Researcher: How does a small protein grip a surface where greasy side chains lie among arginines and exposed backbone? That is the problem this site on a Microbacteriaceae mRNA interferase poses for a 72-residue minibinder.

Target sequence: MRRGDVVAVRPDPAEPGEASKTRPCLVVSNDGANEAATTMGRGTITIVPVTTNVANARGEFQVLVSDGEALEAMGLTSTSKVQAEQVRTVSVERLAGIRGAAPGWVMQQVDHALRFHLSL

Starting binder: QSPFWPSEDDYDLAALAARLRGNPRARAAFDAAVRRAGPSVDISDKLDILLDLYLNGAFDDDDARRRRRRSQ

The predicted pose of the binder on its target:
């Protein structure tokens, strides 16, 4: 698992309503952190959620992905937005597999949104 | 609709980044760690540094100090 991978993330198991349902998330933690978390089996990674609910897109904090080749590479089936403003950690125990990987130009836009939103 | 993101074991990194602005000692520690990481440090490295600082107690000084002063 590497930075730029799109991973399926389970909802919190403590509230199992739709336990089989997952959300795509983009891995934004560095590969050293990703390897450490995966090796321990109980660590966390940093992700940004991805959604197909694009009706309320906020352009300055969200990256719209509509390009067919990028969507295919990321394992996404329709126009999506990467919600950089929702950057957070998740436990690796919630990971349900890798769906694909974002191309470099998508990751560049995500990095810019993260720097802008976080002032880092 | 059920919350997708748990509240206790997940860290909202936007909230942690905002706390640097209100905590000069944590900000100084963050800046020093970024300098030590070198010129190749990117946003993913900064996110890791921020999380590591939080988990190592960089933001807990004020709470610990308040608890000691309240012990009468």
């Amino acid at each position: 698992m590497r930075r730029g991978d799109v991973v399926a993330v389970r909802p919190d198991p403590a509230e199992p309503g739709e336990a089989s349902k997952t959300r795509p998330c983009l891995v934004v933690s560095n590969d050293g952190a990703n390897e450490a978390a995966t090796t321990m089996g109980r660590g966390t990674i940093t992700i940004v959620p991805v959604t197909t609910n694009v009706a309320n897109a906020r352009g300055e904090f969200q990256v719209l992905v509509s390009d067919g080749e990028a969507l295919e590479a990321m394992g996404l089936t329709s126009t999506s937005k990467v919600q950089a403003e929702q950057v957070r950690t998740v436990s690796v125990e919630r990971l349900a597999g890798i769906r694909g990987a974002a191309p470099g130009w998508v990751m560049q836009q995500v990095d810019h949104a993260l720097r802008f939103h976080l002032s880092l | 609709q059920s919350p997708f993101w748990p509240s206790e074991d997940d860290y909202d990194l936007a909230a942690l980044a905002a706390r640097l602005r209100g905590n000069p000692r944590a900000r100084a520690a963050f800046d020093a760690a970024v300098r030590r990481a070198g010129p190749s440090v990117d946003i993913s490295d900064k996110l890791d540094i921020l999380l590591d600082l939080y988990l190592n107690g960089a933001f807990d000084d004020d709470d610990a100090r308040r608890r000691r002063r309240r012990s009468q």

Modeller: It has to cover nonpolar surface while giving partners to the polar groups it shields from water. Every structure and binding effect discussed here is computed, and none is measured.

Researcher: What happens with p.Pro3Leu + p.Phe4Leu + p.Ala14Glu?

Modeller: It comes out far behind the start in the prediction, with no reliable placement on the target. In the starting binder's N-terminal loop, Pro3 rests on target Glu15 and Phe4 on target Val9, Arg10, Pro11 and Arg23. Ala14, in helix 1, lies near target Glu85, which might repel a glutamate, but the three effects cannot be separated.

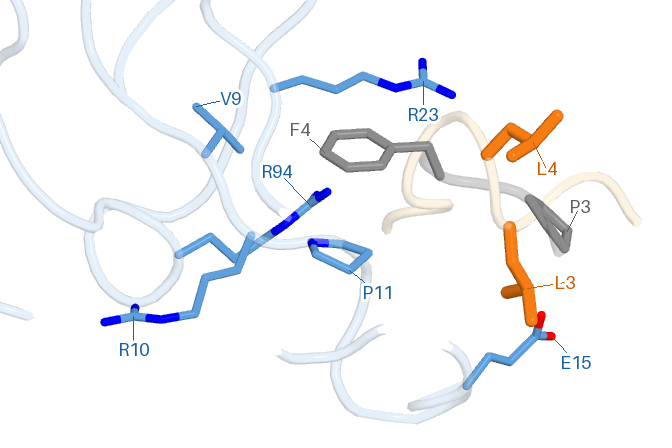
p.Pro3Leu + p.Phe4Leu overlaid on the earlier pose, with old side chains gray, new ones orange, and target residues including Pro11, Glu15 and Arg23 blue. These views use one predicted model apiece and draw its polar contacts as dashes; the description keeps to bonds found in a majority of the models.

Researcher: And p.Phe4Glu + p.Leu47Phe?

Modeller: The prediction puts it behind the start. Glu4 only grazes target Pro11, giving up the patch the ring covered. In helix 3, Phe47 presses against target Thr46, Val87, Leu114, Leu118 and Leu120, where leucine made little contact. The loss in the loop may outweigh that added packing.

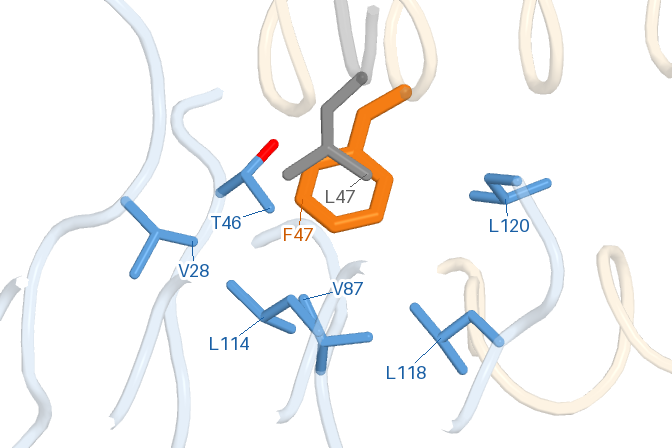
p.Leu47Phe with target Thr46, Val87, Leu114, Leu118 and Leu120.

Researcher: What about p.Ser2Asn + p.Pro6Asn + p.Ser44His?

Modeller: It comes out about level, so the start remains the current lead. In the loop, Asn2 brushes target Arg23, and Asn6 loses proline's contact with target Asp12. In helix 3, His44 trades target Arg3 and Asn30 for Asp111.

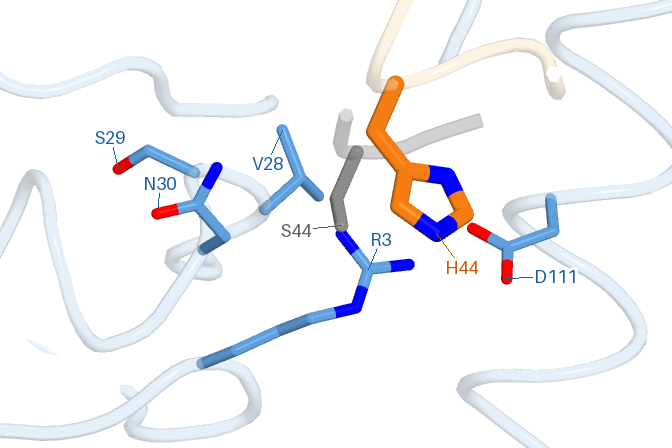
p.Ser44His with target Arg3, Asn30 and Asp111.

Researcher: How does p.Asp9Gly + p.Arg21Asn fare?

Modeller: This variant comes out ahead in the prediction and becomes the current lead. Arg21 in helix 1 had no steady partner, whereas Asn21 hydrogen-bonds to the backbone of target Leu118, a plausible job for a short amide. Binder Arg27 and Ser44 also gain hydrogen bonds. Loop position 9 hardly meets the target either way, though glycine's flexibility could contribute.

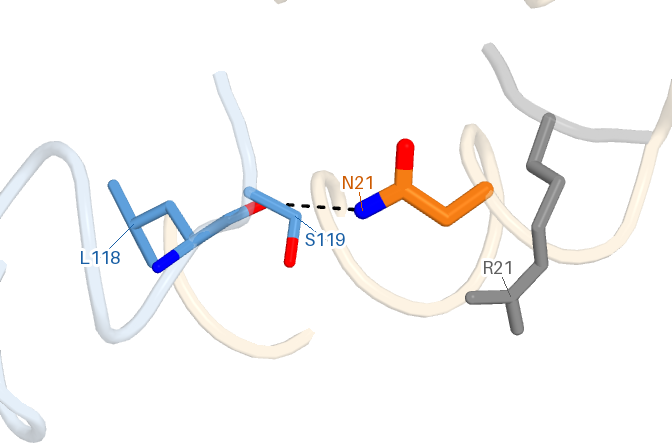
p.Arg21Asn with target Leu118 and Ser119.

Researcher: What of p.Phe30Trp + p.Ile43Thr + p.Leu51Val?

Modeller: It falls far behind the current lead, and its predicted position is uncertain. In the lead, Ile43 of helix 3 nestles against target Asp111, Leu114, Arg115 and Leu120, and Phe30 of helix 2 also meets Leu120. Binder Leu51 only skims target Thr89. Polar threonine may cover that patch poorly, or tryptophan may crowd it.

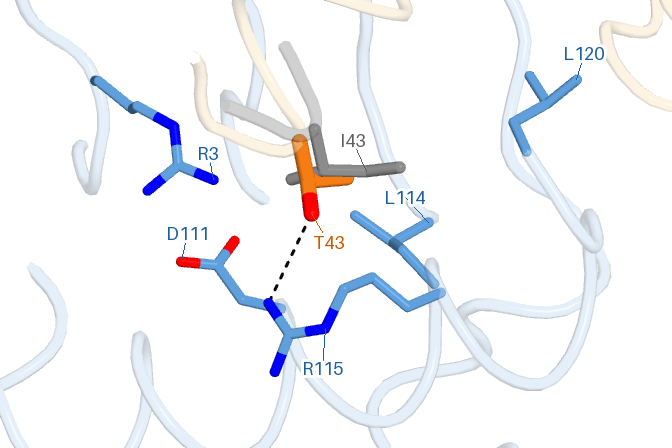
p.Ile43Thr with target Asp111, Leu114, Arg115 and Leu120.

Researcher: And p.Ser2Asp + p.Asp10Glu + p.Leu50Glu?

Modeller: Far behind in the prediction, with no dependable pose to read contacts from. In the lead, Ser2 has no steady partner, loop residue Asp10 forms a salt bridge with target Arg94, and Leu50 grazes target Leu120. A charge replacing that leucine could disturb the packing of helix 3.

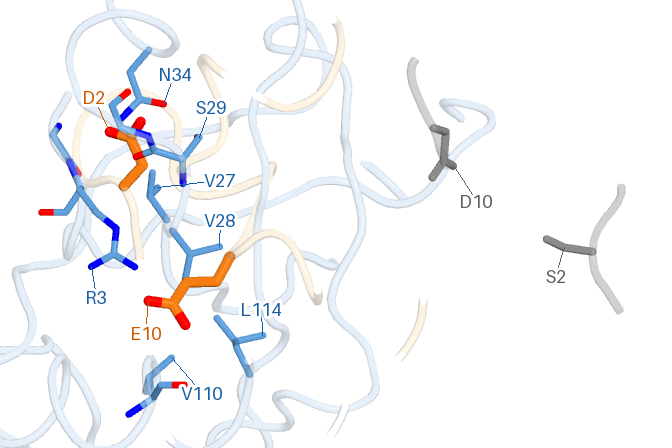
p.Ser2Asp + p.Asp10Glu overlaid on the earlier pose, with target Arg3, Val28, Asn30 and Leu114.

Researcher: Where does p.Ala17Tyr + p.Lys46Ile land?

Modeller: The prediction leaves it far behind. Tyr17 in helix 1 keeps alanine's contact with target Leu118 and hydrogen-bonds to its backbone, but binder Asn21 and Arg27 lose their bonds to the target. Ile46 in helix 3 still touches target Leu120, yet cannot make lysine's hydrogen bond to its backbone. Together they seem to disrupt the polar grip on the target's C-terminal end.

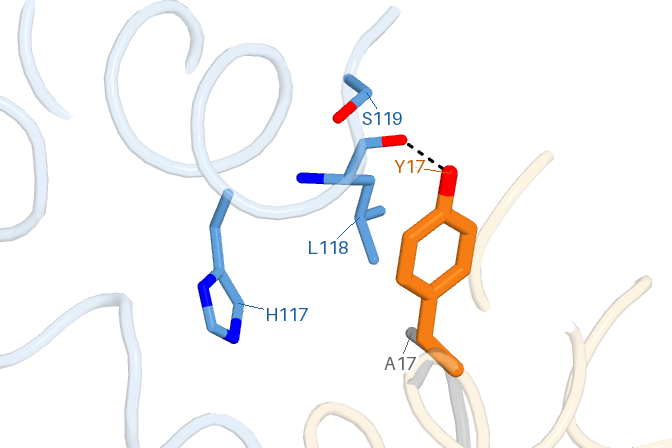
p.Ala17Tyr with target His117, Leu118 and Ser119.

Researcher: What about p.Phe4Arg + p.Asp10Asn + p.Leu50Phe?

Modeller: That comes out behind. Binder Arg4 finds no lasting contact where phenylalanine lay on target Pro11. Neutral Asn10 exchanges the salt bridge for hydrogen bonds to target Asp12 and Arg94. Binder Phe50 makes fuller contact with target Leu120, apparently without offsetting the losses.

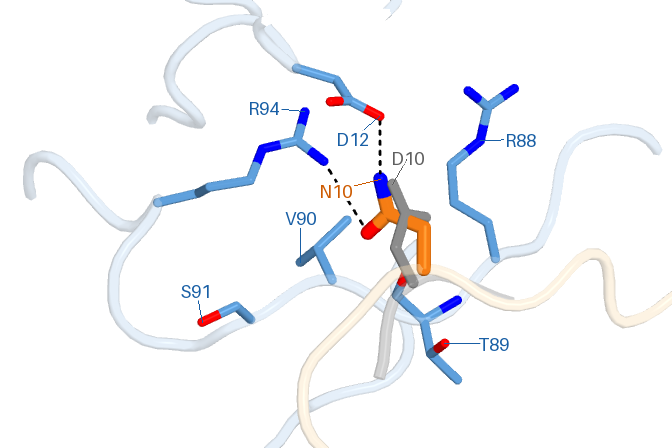
p.Asp10Asn with target Asp12, Ser91 and Arg94.

Researcher: And p.Asn21Ser + p.Ser44Tyr?

Modeller: It ends up far behind, without a trustworthy predicted complex. In the lead, Asn21 bonds to the backbone of target Leu118, and Ser44 to target Arg3 and the Val28 backbone. Serine may be too short at 21, or tyrosine awkward at 44, although histidine was tolerated there earlier.

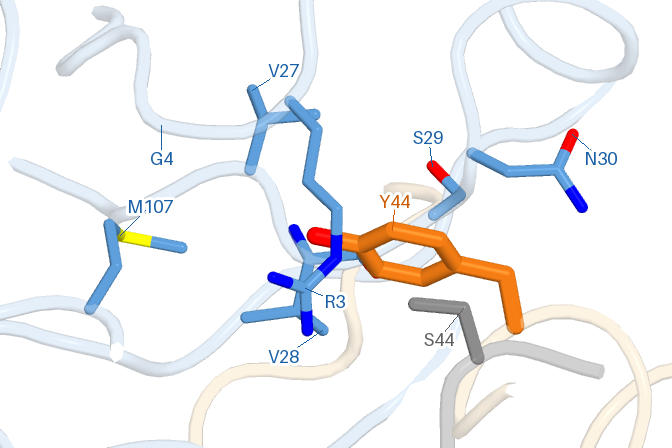
p.Ser44Tyr overlaid on the earlier pose, with target Arg3, Val28 and Asn30.

Researcher: How does p.Ser2Asp + p.Lys46Arg + p.Asp48Glu do?

Modeller: It moves ahead in the prediction, and all three mutations are kept. Binder Asp2 makes a salt bridge with target Arg23 that serine could not. Arg46 preserves lysine's packing and hydrogen bond at target Leu120, despite the like charge of target Arg115 nearby. Glu48 in helix 3 only brushes target Asn30 and Ala33. The new charge pair is a plausible cause, though not isolated.

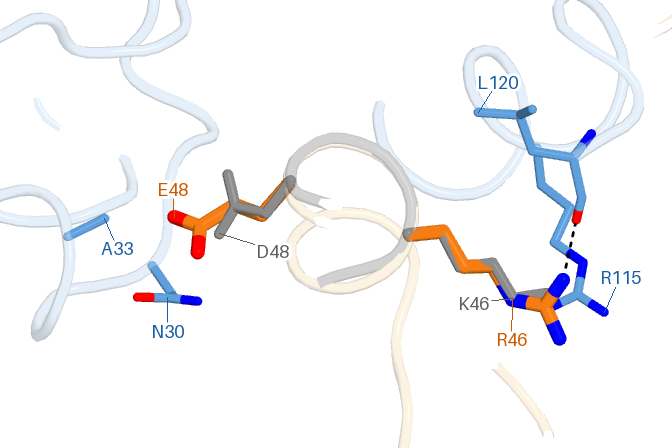
p.Lys46Arg + p.Asp48Glu with target Asn30, Ala33, Arg115 and Leu120.

Researcher: What happens with p.Phe4Leu + p.Leu13Ile?

Modeller: The variant comes out behind the current lead. Leu4 retains only a glancing touch on target Arg23, and neighbouring Trp5 loses target Ile47, Pro49 and Arg88. In helix 1, Ile13 keeps the backbone pairing with target Val87, but leaves target Thr46 and Thr89 and reaches Leu118. Both swaps stay hydrophobic, suggesting that shape matters.

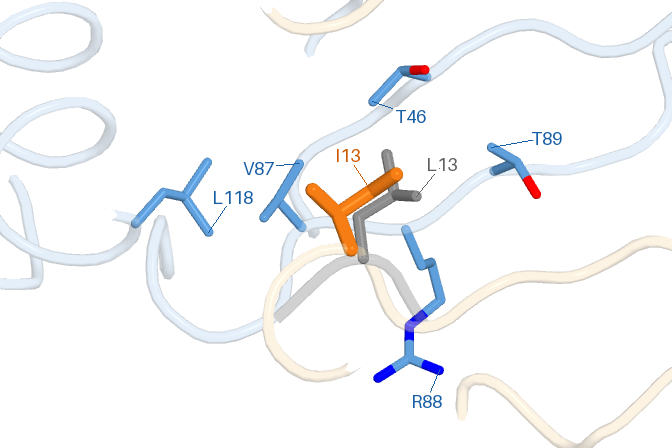
p.Leu13Ile with target Thr46, Val87, Thr89 and Leu118.

Researcher: And p.Asp10Glu + p.Tyr11Gln?

Modeller: Roughly level in the prediction, so neither is kept. Binder Glu10 maintains the salt bridge to target Arg94, and Gln11 the hydrogen bonds to target Thr89, which use the binder's backbone and need no ring. With Asp2 and Glu10 each tolerated, p.Leu50Glu becomes the likeliest culprit in their earlier combination.

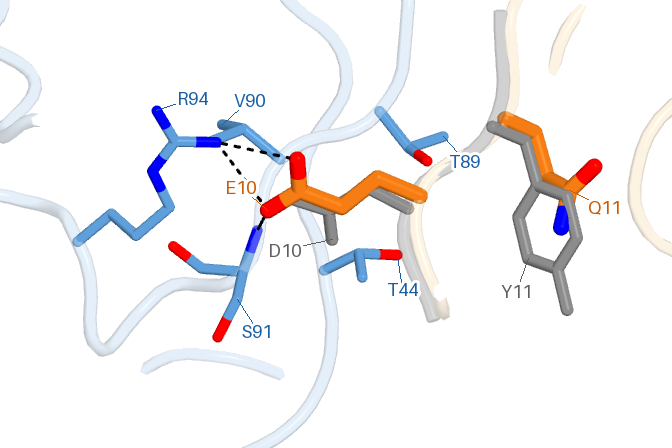
p.Asp10Glu + p.Tyr11Gln with target Thr89, Val90, Ser91 and Arg94.

Researcher: What of p.Phe4Leu + p.Arg46Leu?

Modeller: In the prediction it drops far behind. Leu4 again abandons most of the ring's patch, and binder Asp2 loses its salt bridge. Leu46 lies against target Leu120 without arginine's hydrogen bond. As with isoleucine there, nonpolar contact alone appears insufficient.

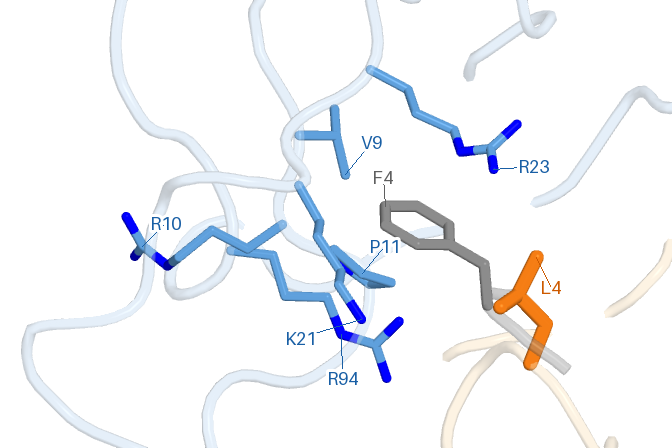
p.Phe4Leu with target Val9, Arg10, Pro11 and Arg23.

Researcher: How about p.Leu47Phe + p.Leu50Pro?

Modeller: That comes out far behind and cannot be placed with confidence. In the lead, Leu47 rests on target Leu120 and Leu50 grazes it. Proline lacks the backbone NH that a helix relies on, so it probably distorts helix 3, though Phe47 may share the blame.

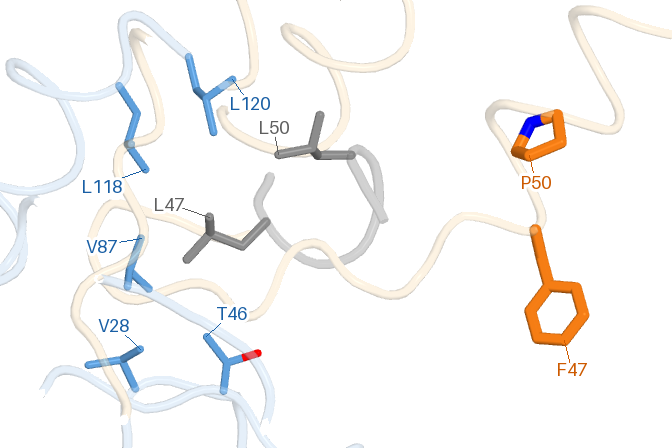
p.Leu47Phe + p.Leu50Pro overlaid on the earlier pose, with target Val87, Leu118 and Leu120.

Researcher: And p.Ala29Arg + p.Asp42Ser?

Modeller: The prediction places it ahead, making it the current lead. Position 29 in helix 2 has no steady target contact before or after, and loop residue Ser42 gains only a faint touch on target Asn30. The contacts do not explain this gain.

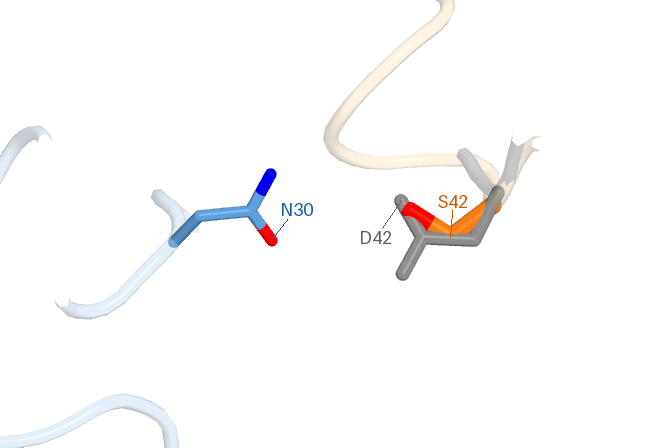
p.Asp42Ser with target Asn30.

Researcher: What about p.Trp5Phe + p.Ser40Gly + p.Ala58Val?

Modeller: It comes out behind in the prediction. Binder Phe5 still sits against target Cys25, Ile47, Pro49 and Arg88 and adds Val90, but the hydrogen bond from its backbone to target Arg94 disappears, as does binder Asp10's to target Ser91. The smaller ring may shift the loop. Positions 40, in a loop, and 58, in helix 4, make no steady target contact but could affect the fold.

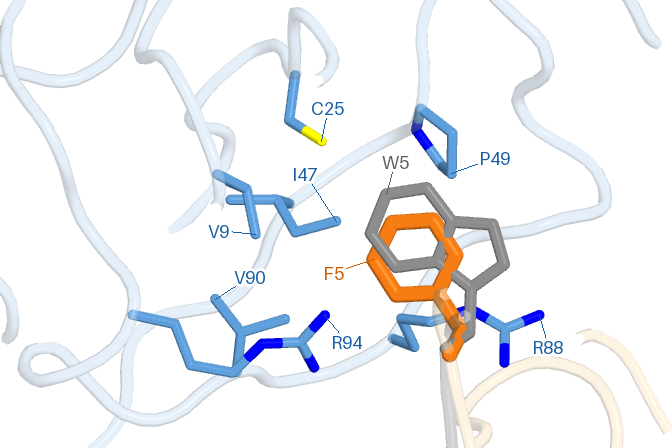
p.Trp5Phe with target Cys25, Ile47, Pro49, Arg88 and Arg94.

Researcher: Which design is best overall?

Modeller: The one carrying p.Ser2Asp + p.Asp9Gly + p.Arg21Asn + p.Ala29Arg + p.Asp42Ser + p.Lys46Arg + p.Asp48Glu. It comes out far ahead of the start, with a confidently predicted interface.

Final binder: QDPFWPSEGDYDLAALAARLNGNPRARARFDAAVRRAGPSVSISDRLEILLDLYLNGAFDDDDARRRRRRSQ

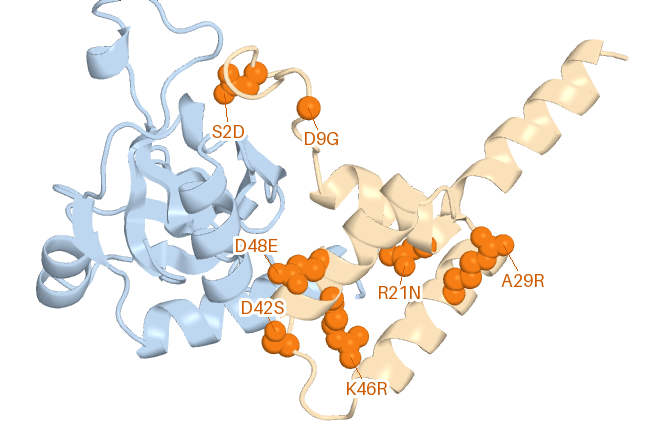
The whole final complex, with the target pale blue, the binder pale orange and side chains that differ from the start as orange spheres.

Researcher: So what does this target want from a binder?

Modeller: The mutations came in groups, so individual preferences are inferences. In the binder's opening loop, the predictions favor Phe4 against target Pro11 and Arg23, Trp5 against target Ile47 and Pro49, and acids at 2 and 10 facing target Arg23 and Arg94. Binder positions 11, 13 and 14 pair their backbones with target Thr89 and Val87; 11 accepts tyrosine or glutamine, while leucine seems to suit 13.

Around target Leu118 to Leu120, they favor nonpolar contact from binder Ala17, Phe30, Ile43 and Leu47, bordered by hydrogen-bond donors: Asn21, Arg27 and lysine or arginine at 46. They weigh against replacing the ring at 4 with an aliphatic or charged side chain, making 46 purely hydrophobic, putting glutamate or proline at 50, and adding bulk at the expense of existing hydrogen bonds.